# Mutating a minibinder against an STM3941 family protein

The target is an STM3941 family protein from Cytophagales, possibly a single domain of it.

Target sequence: MTIDQDGITDNSNATSVGLIEWGDITDIGTVQVASTKILMLETDKPDKYIEQAKNGISKRAMKANHKMYGSPLSIISNSLKIKYDDLEKLIREEFEKRKKKKRHHIE

Starting binder: NPNYSIEFLRSRFFDKNGEPKKPAGVDLNAAHRVVYRELERRIAAGDDDDDELDRLIFLLQVIEAYIAQQ

Predicted structure:
Amino acid sequence: MTIDQDGITDNSNATSVGLIEWGDITDIGTVQVASTKILMLETDKPDKYIEQAKNGISKRAMKANHKMYGSPLSIISNSLKIKYDDLEKLIREEFEKRKKKKRHHIE
Amino acid sequence: NPNYSIEFLRSRFFDKNGEPKKPAGVDLNAAHRVVYRELERRIAAGDDDDDELDRLIFLLQVIEAYIAQQ
């Protein structure tokens, strides 16, 4: 998993989204499946990600997540070498940093 | 190379109340392949049973969650 200026890139499993752009994220939440926390990234562009899905299963998974949890964008918490709480904290910090940049005018 | 059926996998990964459980004695990678291939087959065939597709996706996610815990 890669976190950079473009966004979050996750290709860790068969249902992974790929690149999730920072500008498309509106909020961050948590859902549990099988005692595993899943990071949910709320978006105002769900159809963009569903239509650009890398294959039919990823597309179907995004549609199911959108219906069940309100967003197609999910990251399973056991990304390698980091605990869910540390991953969530990192992504929330990066999200809040970039949200503040969008709201401030640099003089 | 276990050859699981979807019905068997559902019985192993879900309890009587429909809640996910970690199965004993199931090869998680083999289970994942079986569910993934069934989803591929149905999607390629134009299957429009959205409820069953959603159930298969959820089963795949449960298997992926247990693989991630290893």

All structures and outcomes here are computed, and none has been tested by experiment.

The 70-residue binder lays its third helix across the target. At one end, its Asp50, Asp51 and Asp54 form salt bridges with the target's helical Arg60 and Lys67. At the other, its Glu64 and Gln69 hydrogen-bond to target loops, while its second helix covers target Ile57. Each mutant is made from the running best and compared with it.

## The charged patch and its neighbours

Q: Binder Asp54 forms salt bridges with target Arg60 and Lys67. With tryptophan in place of Asp54, is the mutant predicted to bind more or less avidly?

A: Far less avidly, and no reliable bound structure emerges. A bulky, neutral ring probably cannot replace a carboxylate between these positive side chains.

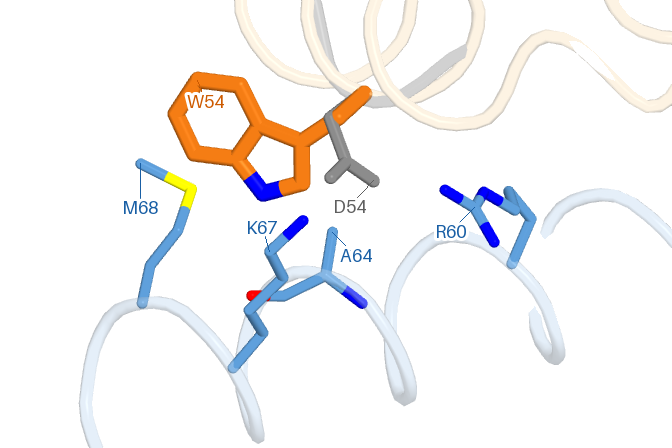
Tryptophan in place of Asp54, overlaid on the earlier pose near target Arg60 and Lys67, with the old side chain gray, the new orange and target residues blue. Here and below, any dashes link polar atoms that lie close in one sampled model; the text goes by what most predictions agree on, which may be fewer bonds.

Q: Binder Leu39 rests on target Ile57, and Leu53 on target Arg60. Is predicted binding better with tryptophan in place of Leu39 and phenylalanine in place of Leu53?

A: No, it is much worse, and the model cannot place the binder with confidence. The rings may crowd the target helix, though either could be responsible.

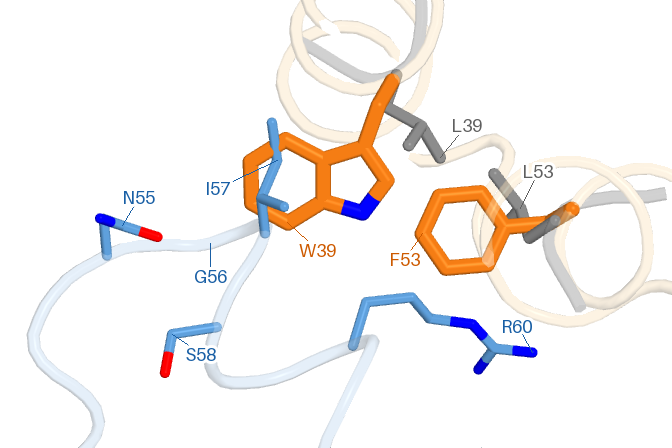
Tryptophan in place of Leu39 and phenylalanine in place of Leu53, overlaid on the earlier pose near target Ile57 and Arg60.

## The loop contacts

Q: Binder Glu40 grazes target Ile57, Leu53 meets target Arg60, and Glu64 hydrogen-bonds to target Thr15 and the Ala14 backbone. What are leucine in place of Glu40, tyrosine in place of Leu53 and leucine in place of Glu64 likely to do to binding?

A: Likely diminish it greatly, with no trustworthy pose. Leucine cannot make Glu64's hydrogen bonds, a plausible cause that cannot be separated from the other mutations.

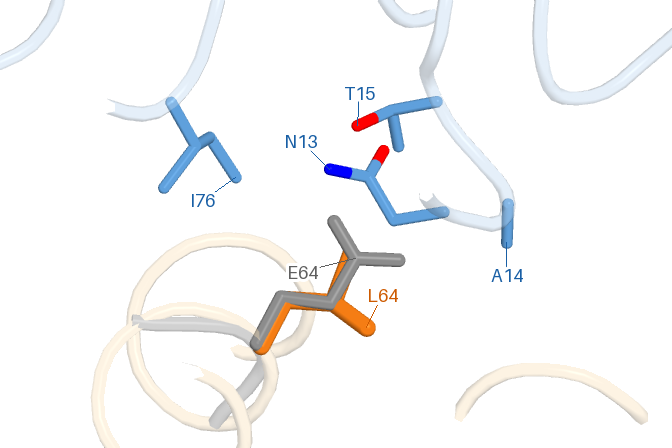
Leucine in place of Glu64, overlaid on the earlier pose near target Asn13, Ala14 and Thr15.

Q: Binder Gln69 hydrogen-bonds to target Thr36 and the Ala34 backbone. Compare the running best with a mutant carrying alanine in place of Gln69: which is predicted to bind more tightly?

A: Neither; they look equivalent, so Gln69 stays. Alanine makes no lasting contact, while binder Glu64 gains packing on target Thr15. Hydrogen bonds so near the binder's end may be worth little.

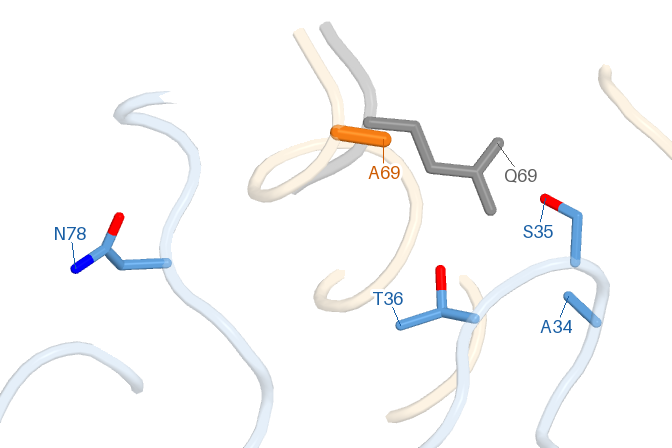
Alanine in place of Gln69, near target Ala34 and Thr36.

Q: Binder Leu39 touches target Ile57, Phe58 touches target Val33, and Glu64 holds the target's Asn13–Thr15 loop. Do valine in place of Leu39, valine in place of Phe58 and aspartate in place of Glu64 give better predicted affinity?

A: No, far poorer. Val39 scarcely reaches target Ile57, Val58 shifts to target Met68, and Asp64 lets go of the loop. Binder Asp50 also loses its salt bridge. Aspartate keeps the charge but seems too short, although all three mutations may contribute.

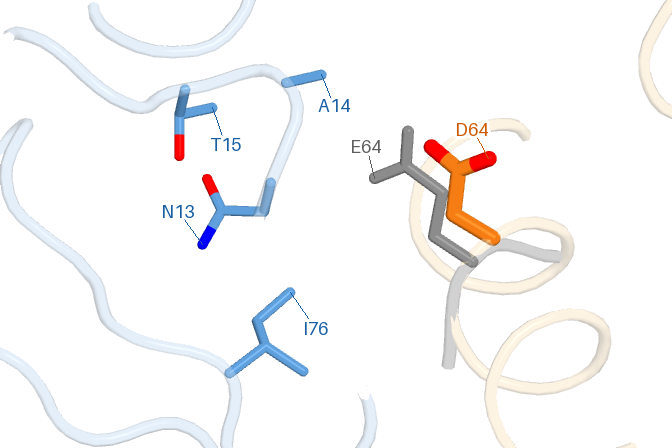
Aspartate in place of Glu64, near target Asn13, Ala14 and Thr15.

## Along the second and third helices

Q: Binder Tyr36 lies against target Ala14 and Ile57. Should I worry that glutamate in place of Tyr36 might wreck binding?

A: No, it is predicted to enhance it, and this mutant becomes the running best. Glu36 still touches target Ile57 but leaves Ala14, and binder Glu64 gains packing on target Thr15. Removing the ring may let that loop settle closer, but the same contact appeared without benefit in the Ala69 mutant.

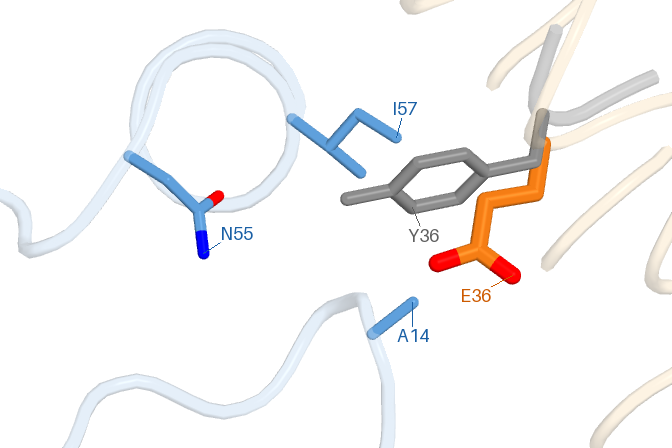
Glutamate in place of Tyr36, near target Ala14 and Ile57.

Q: Binder Ala65 sits against target Val33 and Thr36, with a backbone hydrogen bond to the latter. Would glutamine in place of Ala65 make modelled binding more or less avid?

A: About equally avid, so alanine stays. Gln65 reaches target Ile76 instead, while binder Tyr66 and Gln69 lose contacts with target Ala34. Gains and losses appear to cancel.

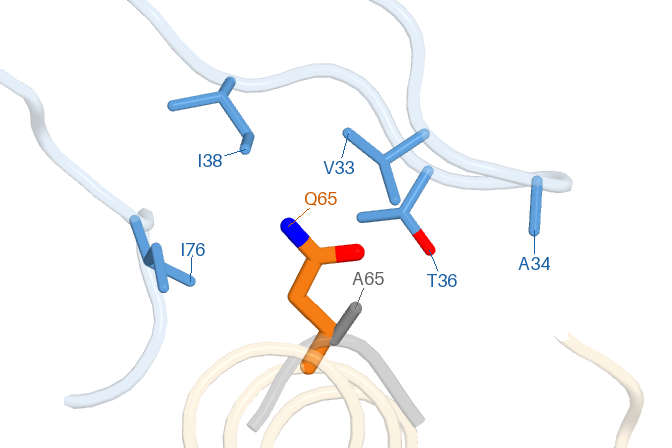
Glutamine in place of Ala65, near target Val33, Thr36 and Ile76.

Q: Binder Asp54 pairs with target Arg60 and Lys67, and Ala68 touches target Asn78. Is predicted binding better with tyrosine in place of Asp54 and serine in place of Ala68?

A: No, it is far worse. Tyr54 leans on target Ala64 and Lys67 without salt bridges, and binder Asp50 loses its backbone hydrogen bond to target Arg60. Ser68 keeps its contact, so the missing charge is the likelier cause.

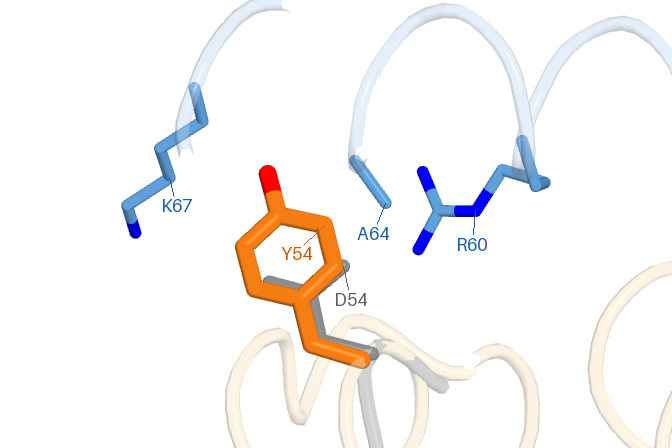
Tyrosine in place of Asp54, near target Arg60, Ala64 and Lys67.

Q: Binder Pro20 rests on target Ala34, and Leu39 on target Ile57. What are glycine in place of Pro20 and phenylalanine in place of Leu39 likely to do to binding?

A: Likely diminish it. Gly20 only brushes the target. Phe39 reaches target Ile57 and Arg60, but binder Ile43 comes away from target Gly56 and Ile57. The ring may displace its neighbour, or glycine may loosen the binder's loop.

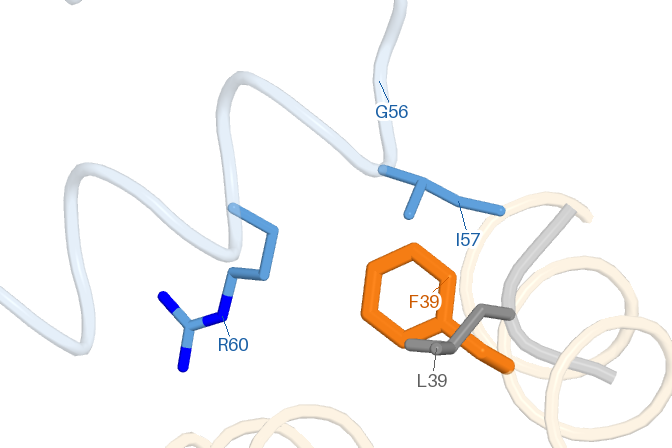
Phenylalanine in place of Leu39, near target Gly56, Ile57 and Arg60.

Q: Binder Leu60 now touches target Thr15, and Tyr66 touches target Ala34. Which is predicted to bind more tightly, the running best or a mutant with methionine in place of Leu60 and leucine in place of Tyr66?

A: The mutant, which becomes the running best. Both new residues keep the same partners, and binder Glu36 leaves target Ile57. These contacts do not explain the gain, and neither mutation can be credited alone.

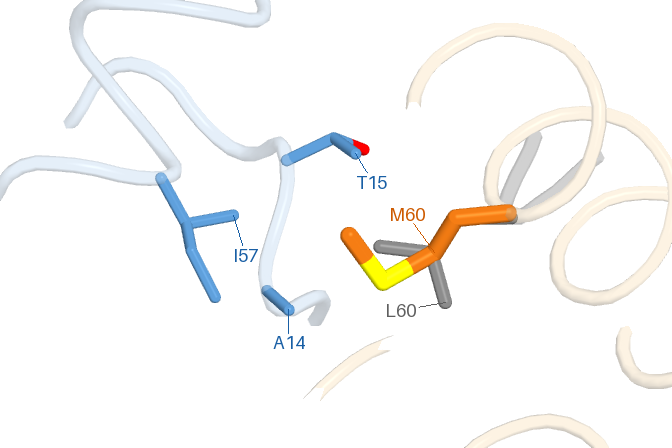
Methionine in place of Leu60, near target Ala14 and Thr15.

Q: Binder Val26 has no stable target contact, and Phe58 now lies on target Met68. Do leucine in place of Val26 and glutamine in place of Phe58 give better predicted affinity?

A: No, about equal, and neither is kept. Leu26 stays clear of the target and Gln58 only skims target Met68. Binder Asp51 gains a salt bridge with target Lys67, while Ala65 loses contacts. The ring at 58 seems dispensable.

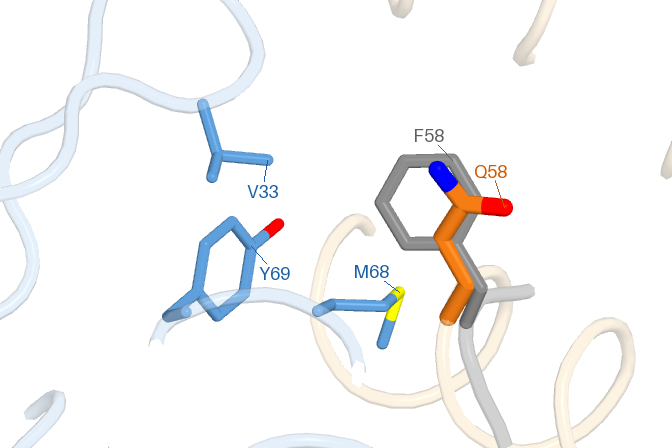
Glutamine in place of Phe58, near target Val33, Met68 and Tyr69.

## The middle of the third helix

Q: Binder Leu53 packs against target Arg60, and Asp54 bridges target Arg60 and Lys67. Should I worry that alanine in place of Leu53 and proline in place of Asp54 might wreck binding?

A: Yes, it is predicted to worsen sharply, with no dependable pose. Alanine offers less packing, while proline removes the charge and probably disrupts the helix.

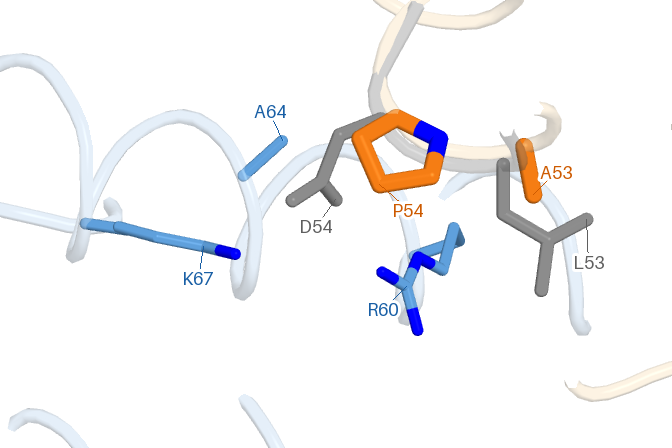
Alanine in place of Leu53 and proline in place of Asp54, overlaid on the earlier pose near target Arg60 and Lys67.

Q: Binder Phe13 and Val26 make no steady target contact, while binder Ile57 meets target Arg60, Ala61 and Ala64. With isoleucine in place of Phe13, leucine in place of Val26 and valine in place of Ile57, is modelled binding more or less avid?

A: Less avid. Val57 keeps its partners and the other two stay off the target, but binder Met60 leaves target Thr15 and Glu64 loses its hydrogen bond to target Ala14. A smaller side chain at 57, or altered packing within the binder, may shift the helix.

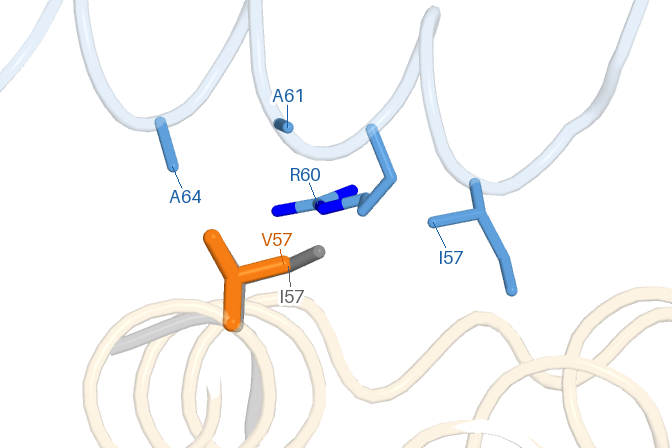
Valine in place of binder Ile57, near target Arg60, Ala61 and Ala64.

Q: Binder Glu40 touches target Ile57, and Gln61 hydrogen-bonds to target Asn65. Is predicted binding better with tyrosine in place of Glu40 and tryptophan in place of Gln61?

A: No, it is worse. Tyr40 keeps its partner, and Trp61 spreads across target Thr15, Val33, Ile38, Asn65, Tyr69, Ser74 and Ile76. Yet the hydrogen bond disappears, and binder Ile57 and Ala65 lose contacts. The ring may wedge the surfaces apart, though it is not tested alone.

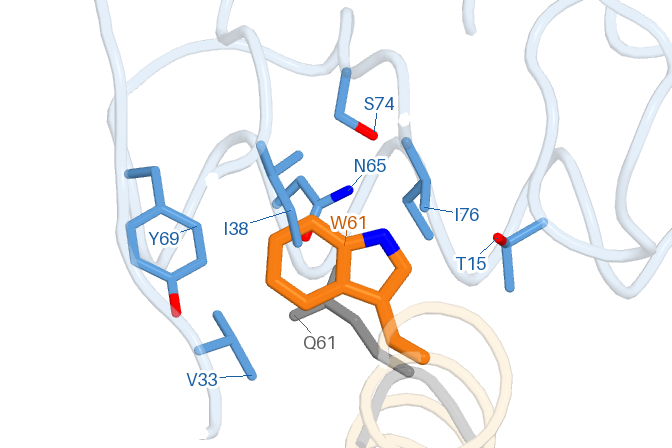
Tryptophan in place of Gln61, near target Thr15, Ile38, Asn65 and Ile76.

## Facing the target's helices and strands

Q: Binder Ile43 covers target Gly56 and Ile57, Phe58 lies on target Met68, and Val62 grazes target Val33 and Ala34. What are methionine in place of Ile43, glutamine in place of Phe58 and alanine in place of Val62 likely to do to binding?

A: Likely enhance it, and all three enter the running best. Met43 extends to target Arg60, Gln58 touches target Met68 and hydrogen-bonds to Tyr69, and Ala62 remains marginal. Binder Phe14 gains target Ala34, while Leu39 leaves target Ile57. Gln58 brought no gain alongside Leu26, so methionine's reach or the combination may be what matters.

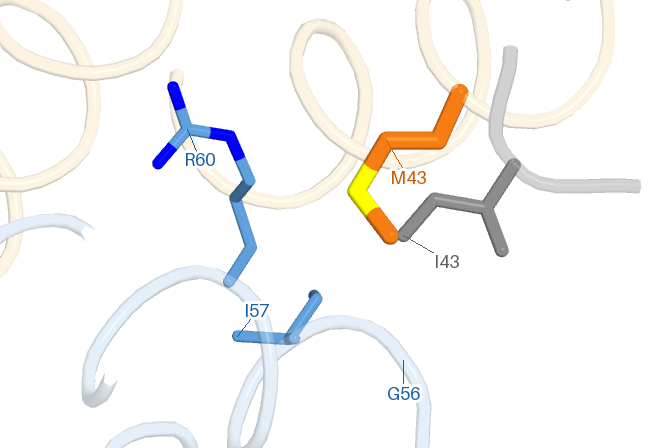
Methionine in place of Ile43, near target Gly56, Ile57 and Arg60.

Q: Binder Lys21 brushes target Ser35, and Ala65 rests on target Thr36. Which is predicted to bind more tightly, the running best or a mutant with glutamate in place of Lys21 and threonine in place of Ala65?

A: The running best. Glu21 loses touch, while Thr65 adds target Ile38 and Ile76. Binder Gln58 and Gln61 lose hydrogen bonds to target Tyr69 and Thr15. Since glutamine was tolerated at 65, threonine's branching or the charge reversal is a likelier cause than size.

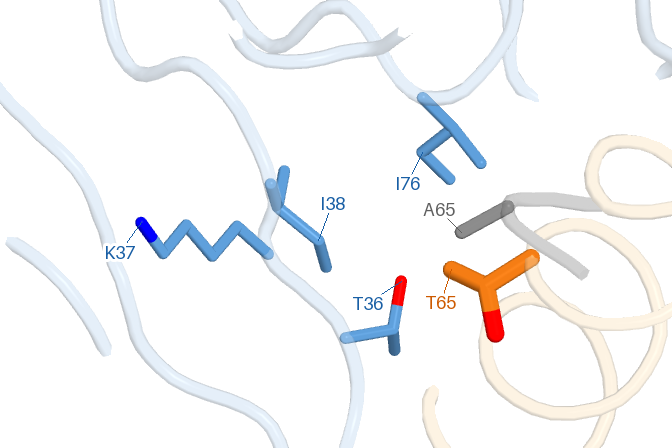
Threonine in place of Ala65, near target Thr36, Ile38 and Ile76.

## What the target wants

The best design overall carries Glu36, Met43, Gln58, Met60, Ala62 and Leu66. Its modelled interface is confident, and it is predicted to bind far better than the start.

Final binder: NPNYSIEFLRSRFFDKNGEPKKPAGVDLNAAHRVVERELERRMAAGDDDDDELDRLIQLMQAIEALIAQQ

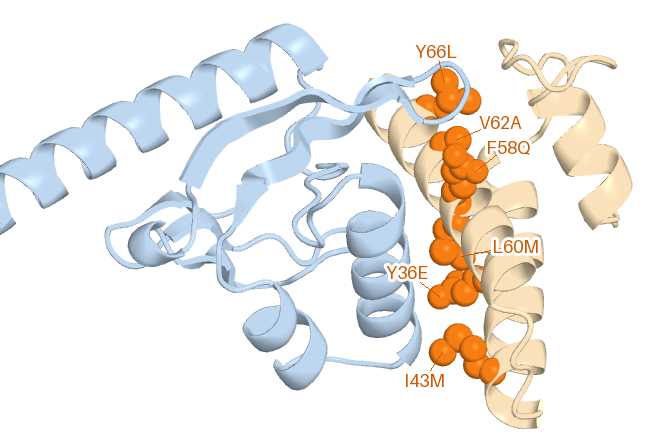
The final complex, with the target pale blue, the binder pale orange and side chains that differ from the start as orange spheres.

The predictions favor an acidic patch at binder positions 50, 51 and 54, facing target Arg60 and Lys67, with Asp54 the best supported. They also favor long polar side chains further along: Glu64 for the target's Ala14–Thr15 loop, Gln61 for target Thr15, Asn65 and Ser74, and perhaps Gln58 for target Tyr69.

Around these, non-aromatic packing fares best: binder Met43, Leu53 and Ile57 against the target helix, and Met60 against target Thr15. Glutamate beats tyrosine at binder position 36, while Gln69 appears optional.

The predictions argue against removing Asp54's charge, shortening or neutralizing Glu64, and putting rings at binder positions 39, 53 or 61, though most of that evidence comes from combined mutations. Touching more of the target does not by itself improve predicted binding.